# Editing a nanobody against a Hydrogenophaga DUF3892 protein

The target was a DUF3892 domain-containing protein from Hydrogenophaga.

Target sequence: MREFEVNCVTRLSRSGGHEQLTPVGHIANHWRLTRESVIRQVESGAEAYYTLDKASGERCYIRVVRETGHPPYLRTQRAGGWTDHLLALPECGRTCELVG

Starting nanobody, numbered sequentially along the chain: EVQLQASGGGLVQPGGSLRLSCAASGITSPLNLTSWYRQAPGKQREVVATITKGDNTYYQDSVEGRFTISRDMAKNTVYLQMNSLKPEDTAVYFCNALLYRRGMRYYWGQGTQVTVSS

Folding the sequences together gives this model.
Amino acid sequence: MREFEVNCVTRLSRSGGHEQLTPVGHIANHWRLTRESVIRQVESGAEAYYTLDKASGERCYIRVVRETGHPPYLRTQRAGGWTDHLLALPECGRTCELVG
Amino acid sequence: EVQLQASGGGLVQPGGSLRLSCAASGITSPLNLTSWYRQAPGKQREVVATITKGDNTYYQDSVEGRFTISRDMAKNTVYLQMNSLKPEDTAVYFCNALLYRRGMRYYWGQGTQVTVSS
């Protein structure tokens, strides 16, 4: 299974939570993927996406959250619990090409 | 299967120039991104320059103004023109391509050595 680091996000609203995050990407590698593209690959098992915890070097994997009555969204997870790493990431900006 | 062939490395004096080539074969769809990376001994591999499918270009700050990435569509080849070379540009240079088609695919070429010393 291929694994890719995510280190930036795009927010649809600055005041929103995880449900406002799309696309997600990698600044230095200049790519972005829509939430829908990430969901497709994560749920198929073809690809994994993660954030890096700078302090520990640990990978926090991006999971799909599905709640009845709401669109699905992305959130990171460490062993045994959710983390808010995506909310802390900087904006991807204009140098990140939307590739999917 | 996409394959990348990198070439053009060598030994040059400071202030000299080299042109690296990244020839792609096995392409069935336009590549989303093509990039040059470099890795100096004991350092992490870093992106140096990127060209998009739409011909937008991005450069690492330390090389902007000295390096130019370009593409020849007829030859499926991406170039890195490296001018005003400095000893700190010494590294193995790798070309890389990203294709997004039902998932993300990275393809790597073999490295080509660039050495800048007097």

All structures and binding outcomes here were predicted by computation, and none was measured.

## 1. Leu98Val

Leu98Val, in the nanobody's CDR3, underperformed the starting design in silico. Leucine had rested against target Trp31 and Val99, whereas valine made no lasting contact. A new hydrogen bond from binder Tyr106 to target Asn29 did not compensate. Valine was probably too short to reach this hydrophobic patch.

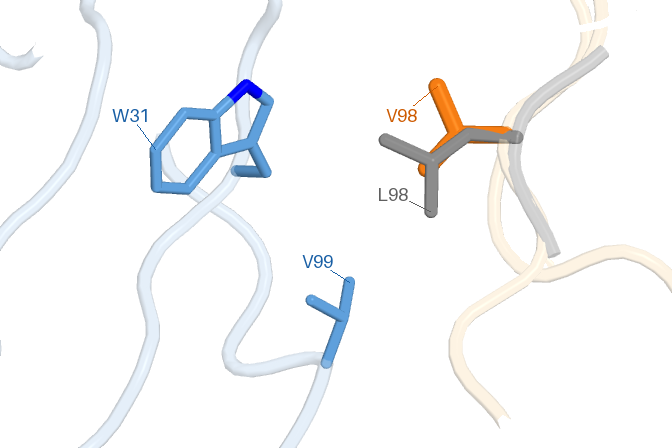
Leu98Val beside target Trp31 and Val99, with the old side chain in gray, the new one in orange and the target's residues in blue. Throughout, dashed lines are the polar contacts of just the one model drawn; a bond that most other predictions lack is treated as absent in the text.

## 2. Leu98Phe

Leu98Phe left predicted affinity about the same, so the starting sequence remained the working design. Phenylalanine reached target Trp31 and Val99 as leucine had. Elsewhere, binder Met104 gained contact with target Glu47, and framework Tyr37 lost its hydrogen bond to target Asn29. Position 98 seemed to need sufficient reach, with no reward for extra bulk.

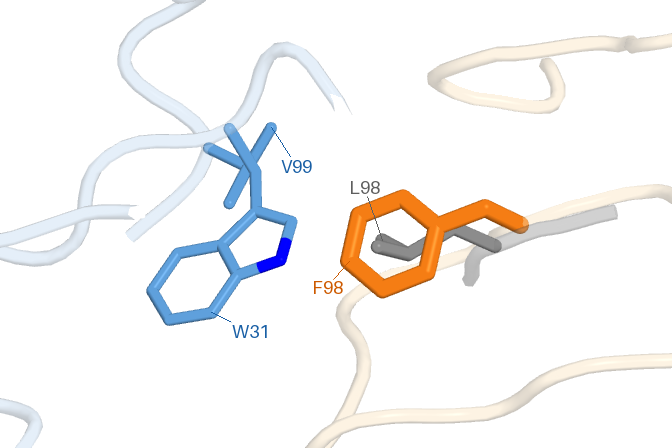
Leu98Phe with target Trp31 and Val99.

## 3. Arg102Gly + Met104Leu

The CDR3 pair Arg102Gly + Met104Leu ranked level with the working design and was not kept. Arginine had only grazed target Gln41, while glycine hydrogen-bonded to it through the backbone. Leucine preserved methionine's backbone hydrogen bonds to target Arg2 and Glu47 and its packing against Phe4 and Trp31, and also reached target Leu33. As a similarly sized hydrophobe, it plausibly filled the same role.

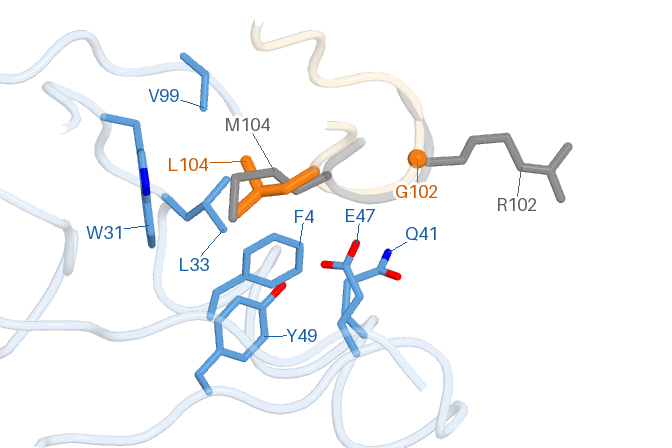
Arg102Gly + Met104Leu among target Phe4, Trp31, Leu33, Gln41, Glu47, Tyr49 and Val99.

## 4. Tyr58Gln + Arg105Tyr

Tyr58Gln + Arg105Tyr produced a large predicted loss. In CDR2, Tyr58 had lain against target His30 and Thr95. In CDR3, Arg105 had formed a salt bridge with target Glu47 while sitting close to the like-charged Arg2. The variant could not be placed reliably on the target, so neither the new contacts nor each edit's share of the loss could be established.

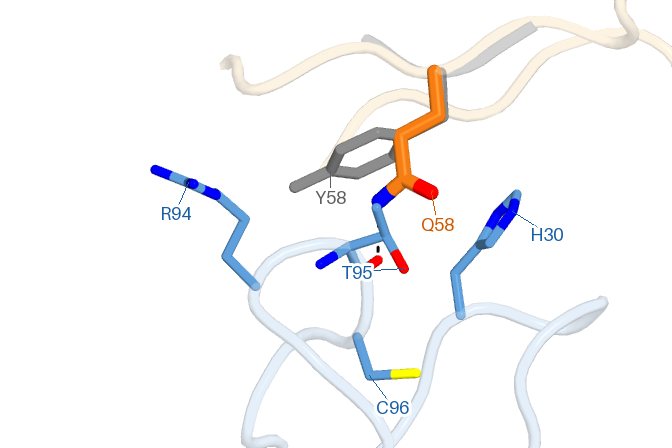
Tyr58Gln near target His30, Arg94, Thr95 and Cys96.

## 5. Asn32Phe + Tyr58His

Asn32Phe + Tyr58His was computed to be unfavorable. Phenylalanine in CDR1 kept asparagine's contact with target Val99, and histidine still met target His30 and Thr95, although framework Val47 lost touch with target Ala28. The smaller ring at 58 may have covered its partners less well, but either edit could have been responsible.

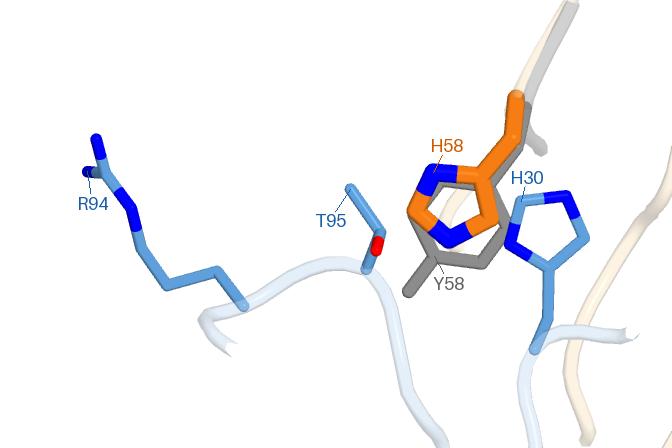
Tyr58His with target His30, Arg94 and Thr95.

## 6. Leu31Phe + Tyr106Phe

Predicted affinity increased with Leu31Phe + Tyr106Phe, and this variant became the working design. Binder position 31, in CDR1, had no persistent target contact before or after. In CDR3, Phe106 stayed against target Phe4 but, lacking a hydroxyl, gave up tyrosine's hydrogen bond to target Trp31.

These contacts did not explain the gain. A plain aromatic ring might have suited the hydrophobic surroundings, or Phe31 might have influenced the shape of its loop, but the edits were never tested separately.

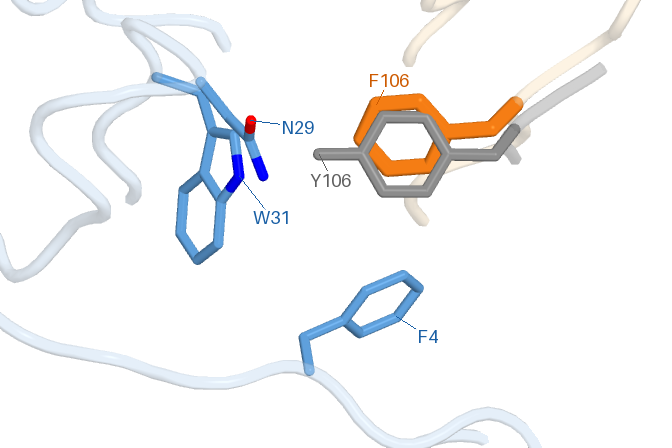
Tyr106Phe beside target Phe4, Asn29 and Trp31.

## 7. Thr52Ile + Tyr58Ser

The CDR2 variant Thr52Ile + Tyr58Ser ranked far lower than the working design. Isoleucine still touched target Glu97, but placed a purely nonpolar side chain beside that acid. Serine at 58 retained target Thr95 while losing tyrosine's contact with His30 and a hydrogen bond it had by then formed to the Arg94 backbone.

Binder Leu33 also lost contact with target Glu97, and a new hydrogen bond from binder Thr50 to target His30 was not enough to offset the changes. Both edits were plausible contributors.

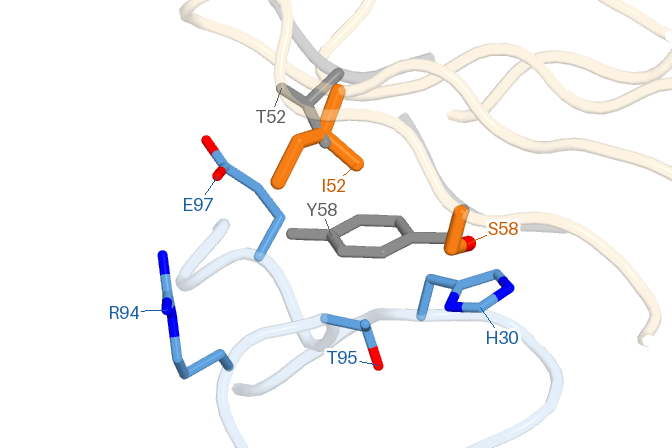
Thr52Ile + Tyr58Ser with target His30, Arg94, Thr95 and Glu97.

## 8. Thr52Ser

Thr52Ser gave a predicted gain and was carried forward. Serine touched target Glu97 as threonine had, and the differences appeared in its CDR2 neighbors. Binder Asn56 now hydrogen-bonded to Glu97. Tyr58 gave up its bond to the target's Arg94 backbone and instead both leaned against Glu97 and hydrogen-bonded to it. Removing threonine's methyl group probably made room for these polar groups to gather around the carboxylate.

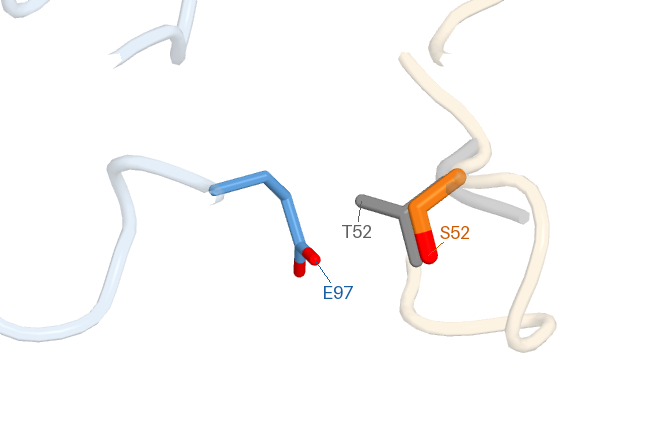
Thr52Ser next to target Glu97.

## 9. Arg105Thr

Arg105Thr was neutral in silico and was set aside. In the working design, Arg105 lay against target Arg2 and no longer showed its salt bridge to Glu47. Threonine removed the pairing of positive charges but made no stable contact of its own, and binder Leu98 lost touch with target Trp31. Any relief from repulsion may have been canceled by the lost packing.

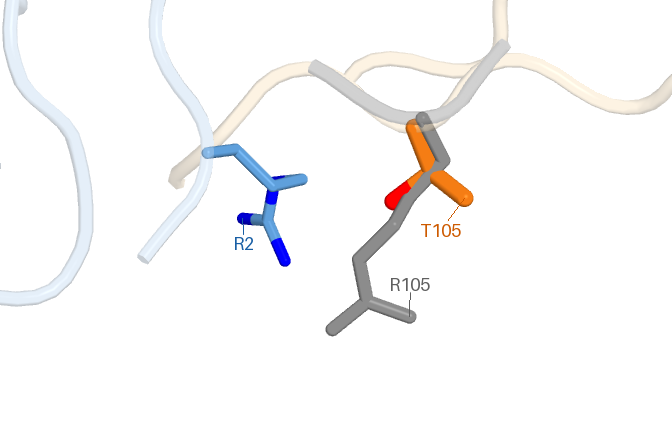
Arg105Thr beside target Arg2.

## 10. Tyr58Asp + Tyr100Arg

Predicted affinity decreased sharply with Tyr58Asp + Tyr100Arg. Tyr58 had engaged target His30, Thr95 and Glu97, while Tyr100 in CDR3 had covered target Leu33, Val99 and Gly100. No dependable binding geometry emerged for the variant. Aspartate could have repelled Glu97, and arginine would have brought charge to a largely nonpolar patch, but their effects could not be separated.

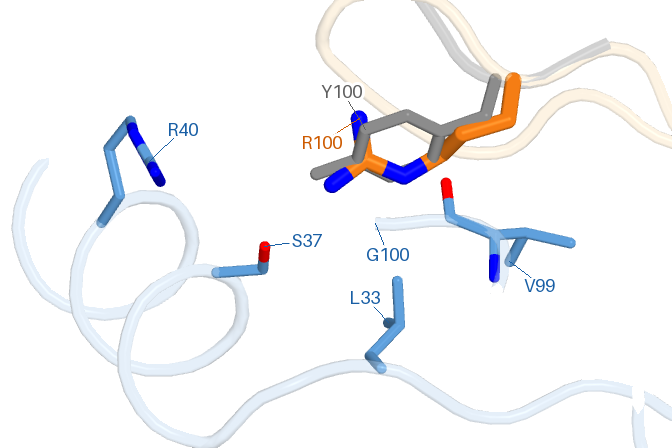
Tyr100Arg near target Leu33, Ser37, Arg40, Val99 and Gly100.

## 11. Met104Arg

On its own, Met104Arg was computed to be strongly unfavorable. Methionine had nestled among target Phe4, Trp31 and Leu33, with its backbone hydrogen-bonded to Arg2 and Glu47. With arginine, the nanobody's placement became too uncertain to assign contacts. Since leucine had been tolerated in variant 3, the likely problem was burying a long, charged side chain in a hydrophobic site.

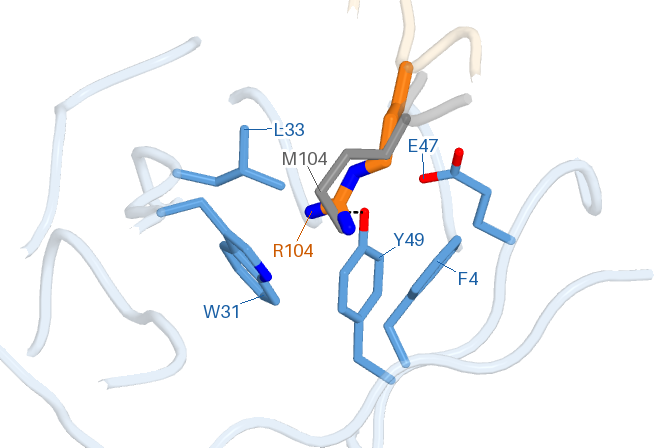
Met104Arg among target Phe4, Trp31, Leu33, Glu47 and Tyr49.

## 12. Arg102Ser

Arg102Ser made no appreciable difference to predicted affinity and was not adopted. In the working design, Arg102 hydrogen-bonded to target Gln41 through its backbone, and serine did the same. A main-chain interaction can survive a side-chain swap, which probably explained the tolerance.

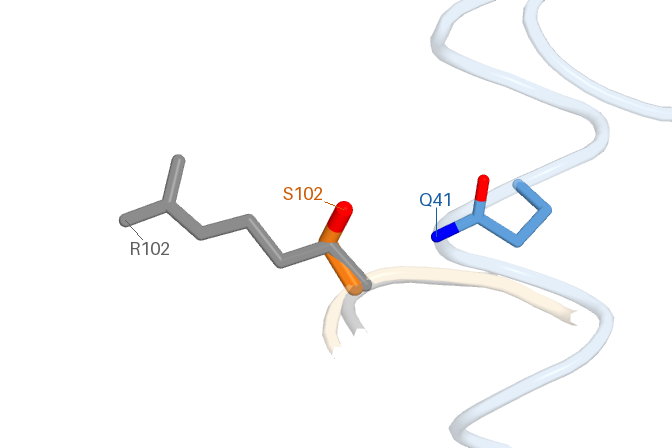
Arg102Ser with target Gln41.

## 13. Tyr100Leu

Tyr100Leu underperformed by a wide margin in silico. Leucine kept tyrosine's contacts with target Leu33 and Gly100 but missed Val99, and binder Leu98 lost its contact with target Trp31. Hydrophobicity alone was apparently insufficient here. Tyrosine's broad, flat ring seemed to span a surface that a shorter, branched side chain could not.

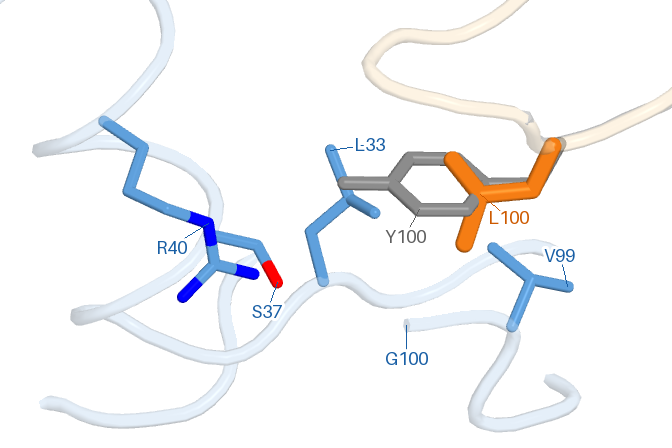
Tyr100Leu near target Leu33, Ser37, Arg40, Val99 and Gly100.

## 14. Arg102Tyr

Arg102Tyr ranked about even with the working design, which stayed in place. The backbone hydrogen bond to target Gln41 gave way to only glancing contact with target Arg2 and Gln41. The ring found no substantial surface to cover, and the hydrogen bond appeared dispensable.

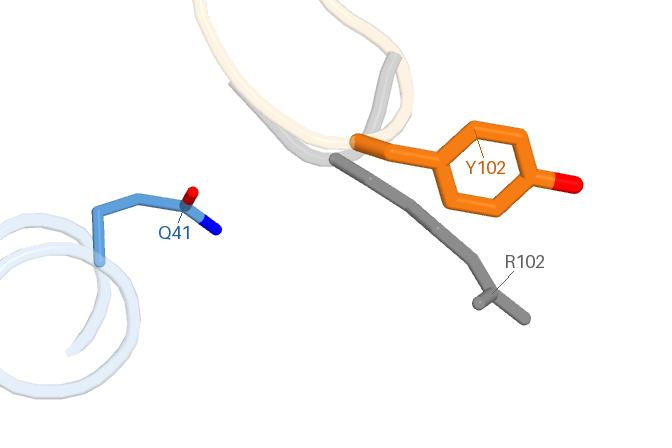
Arg102Tyr beside target Gln41.

## 15. Arg105Asn

Arg105Asn outperformed the working design in silico and replaced it. Where arginine had set a positive charge beside target Arg2, neutral asparagine formed a hydrogen bond to it. Binder Met104 also gained contact with target Glu47. The gain came even though Leu98 lost contact with target Trp31 and Arg102 lost its backbone bond to target Gln41.

Threonine had removed the same charge without a predicted benefit, so the improvement probably depended on also giving Arg2 a hydrogen-bonding partner.

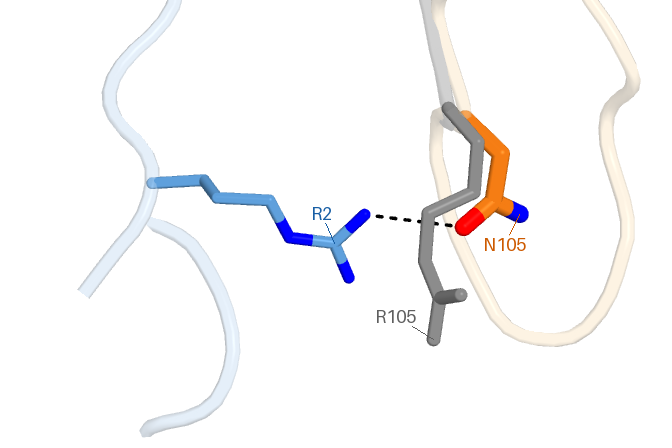
Arg105Asn with target Arg2.

## 16. Arg102Gly

Tested alone, Arg102Gly left the predicted ranking essentially unchanged and was not retained. Arginine now merely brushed target Arg2 and Gln41. Glycine restored the backbone hydrogen bond to Gln41, while binder Leu33 lost contact with target His30. Together with the serine and tyrosine variants, this suggested that the side chain at 102 contributed little.

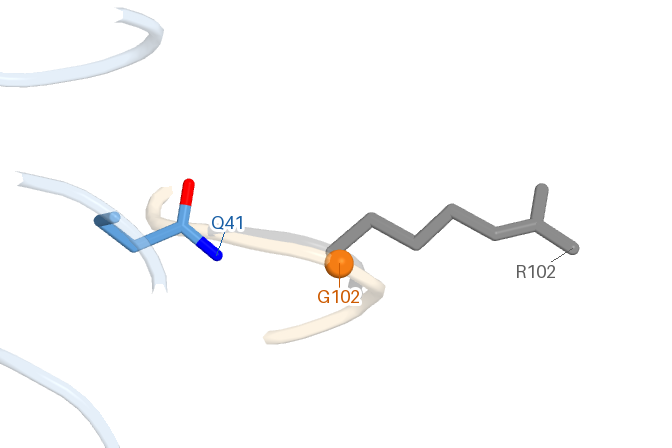
Arg102Gly near target Gln41.

## 17. Ser52Glu

Ser52Glu caused a steep predicted loss. Glutamate still touched target Glu97, but now brought a negative charge up against it. Binder Asn56 and Tyr58 both lost their hydrogen bonds to Glu97, and the tyrosine ring no longer rested on it. Repulsion and added bulk probably dismantled the arrangement that serine had allowed.

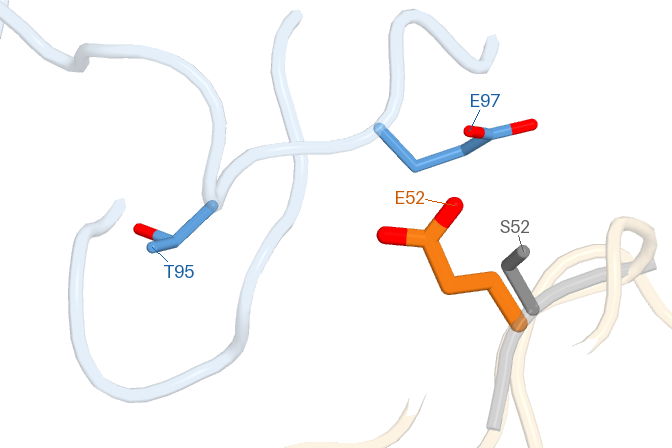
Ser52Glu with target Thr95 and Glu97.

## 18. Tyr58Met

Tyr58Met ranked lower than the working design and was dropped. Methionine maintained contact with target His30 and Thr95, but lost both the packing and the hydrogen bond with Glu97. The hydrogen bonds from binder Asn56 to target Glu97 and from binder Asn105 to target Arg2 also disappeared. As the only isolated edit at 58, it suggested that a flexible hydrophobe could not replace tyrosine's combination of ring and hydroxyl.

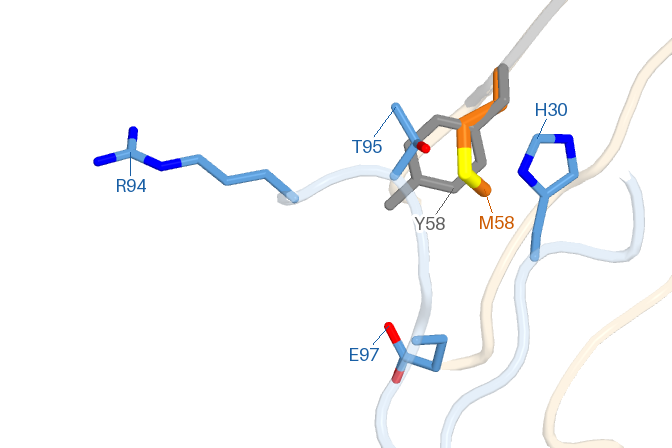
Tyr58Met among target His30, Arg94, Thr95 and Glu97.

## The final design

The best design was variant 15, which carried Leu31Phe + Thr52Ser + Arg105Asn + Tyr106Phe. It ranked far higher than the starting nanobody in silico, and its interface was predicted with confidence.

Final sequence: EVQLQASGGGLVQPGGSLRLSCAASGITSPFNLTSWYRQAPGKQREVVATISKGDNTYYQDSVEGRFTISRDMAKNTVYLQMNSLKPEDTAVYFCNALLYRRGMNFYWGQGTQVTVSS

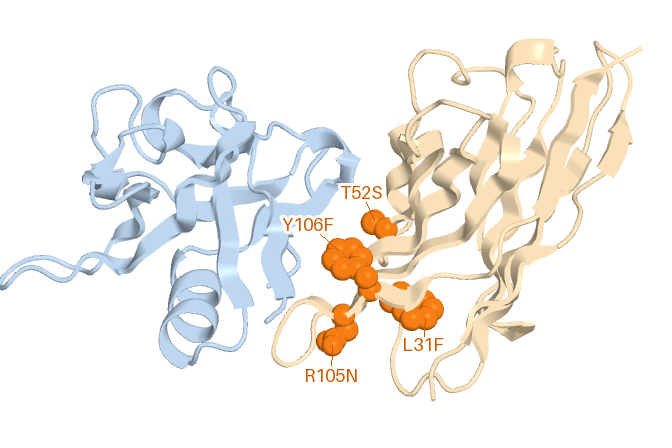
The final complex, with the target in pale blue, the binder in pale orange and the side chains that differ from the start as orange spheres.

## What this target wants from a binder

The predictions favored hydrophobic CDR3 side chains over the target's Phe4, Trp31, Leu33 and Val99. Binder position 104 suited methionine and appeared to accept leucine, with its backbone hydrogen-bonded to target Arg2 and Glu47. Position 100 favored tyrosine's broad ring, and position 98 needed the reach of leucine or phenylalanine. Phe106 lay against target Phe4, although its predicted benefit was seen only together with binder Phe31.

Around the target's charged residues, the predictions favored neutral hydrogen-bonding partners. Target Glu97 was best served by a small serine at binder position 52, with Asn56 and Tyr58 supplying hydrogen bonds and the tyrosine also covering target His30 and Thr95. Target Arg2 paired best with asparagine at 105. Binder position 102 tolerated every replacement tried. Supporting contacts came from binder Asn32, Leu33, Tyr37, Val47 and Thr50, none of which was edited alone.

The predictions argued against an acid at 52, arginine at 104, and smaller hydrophobes such as valine at 98 or leucine at 100. Every variant that replaced Tyr58 also ranked lower, though most carried a second edit.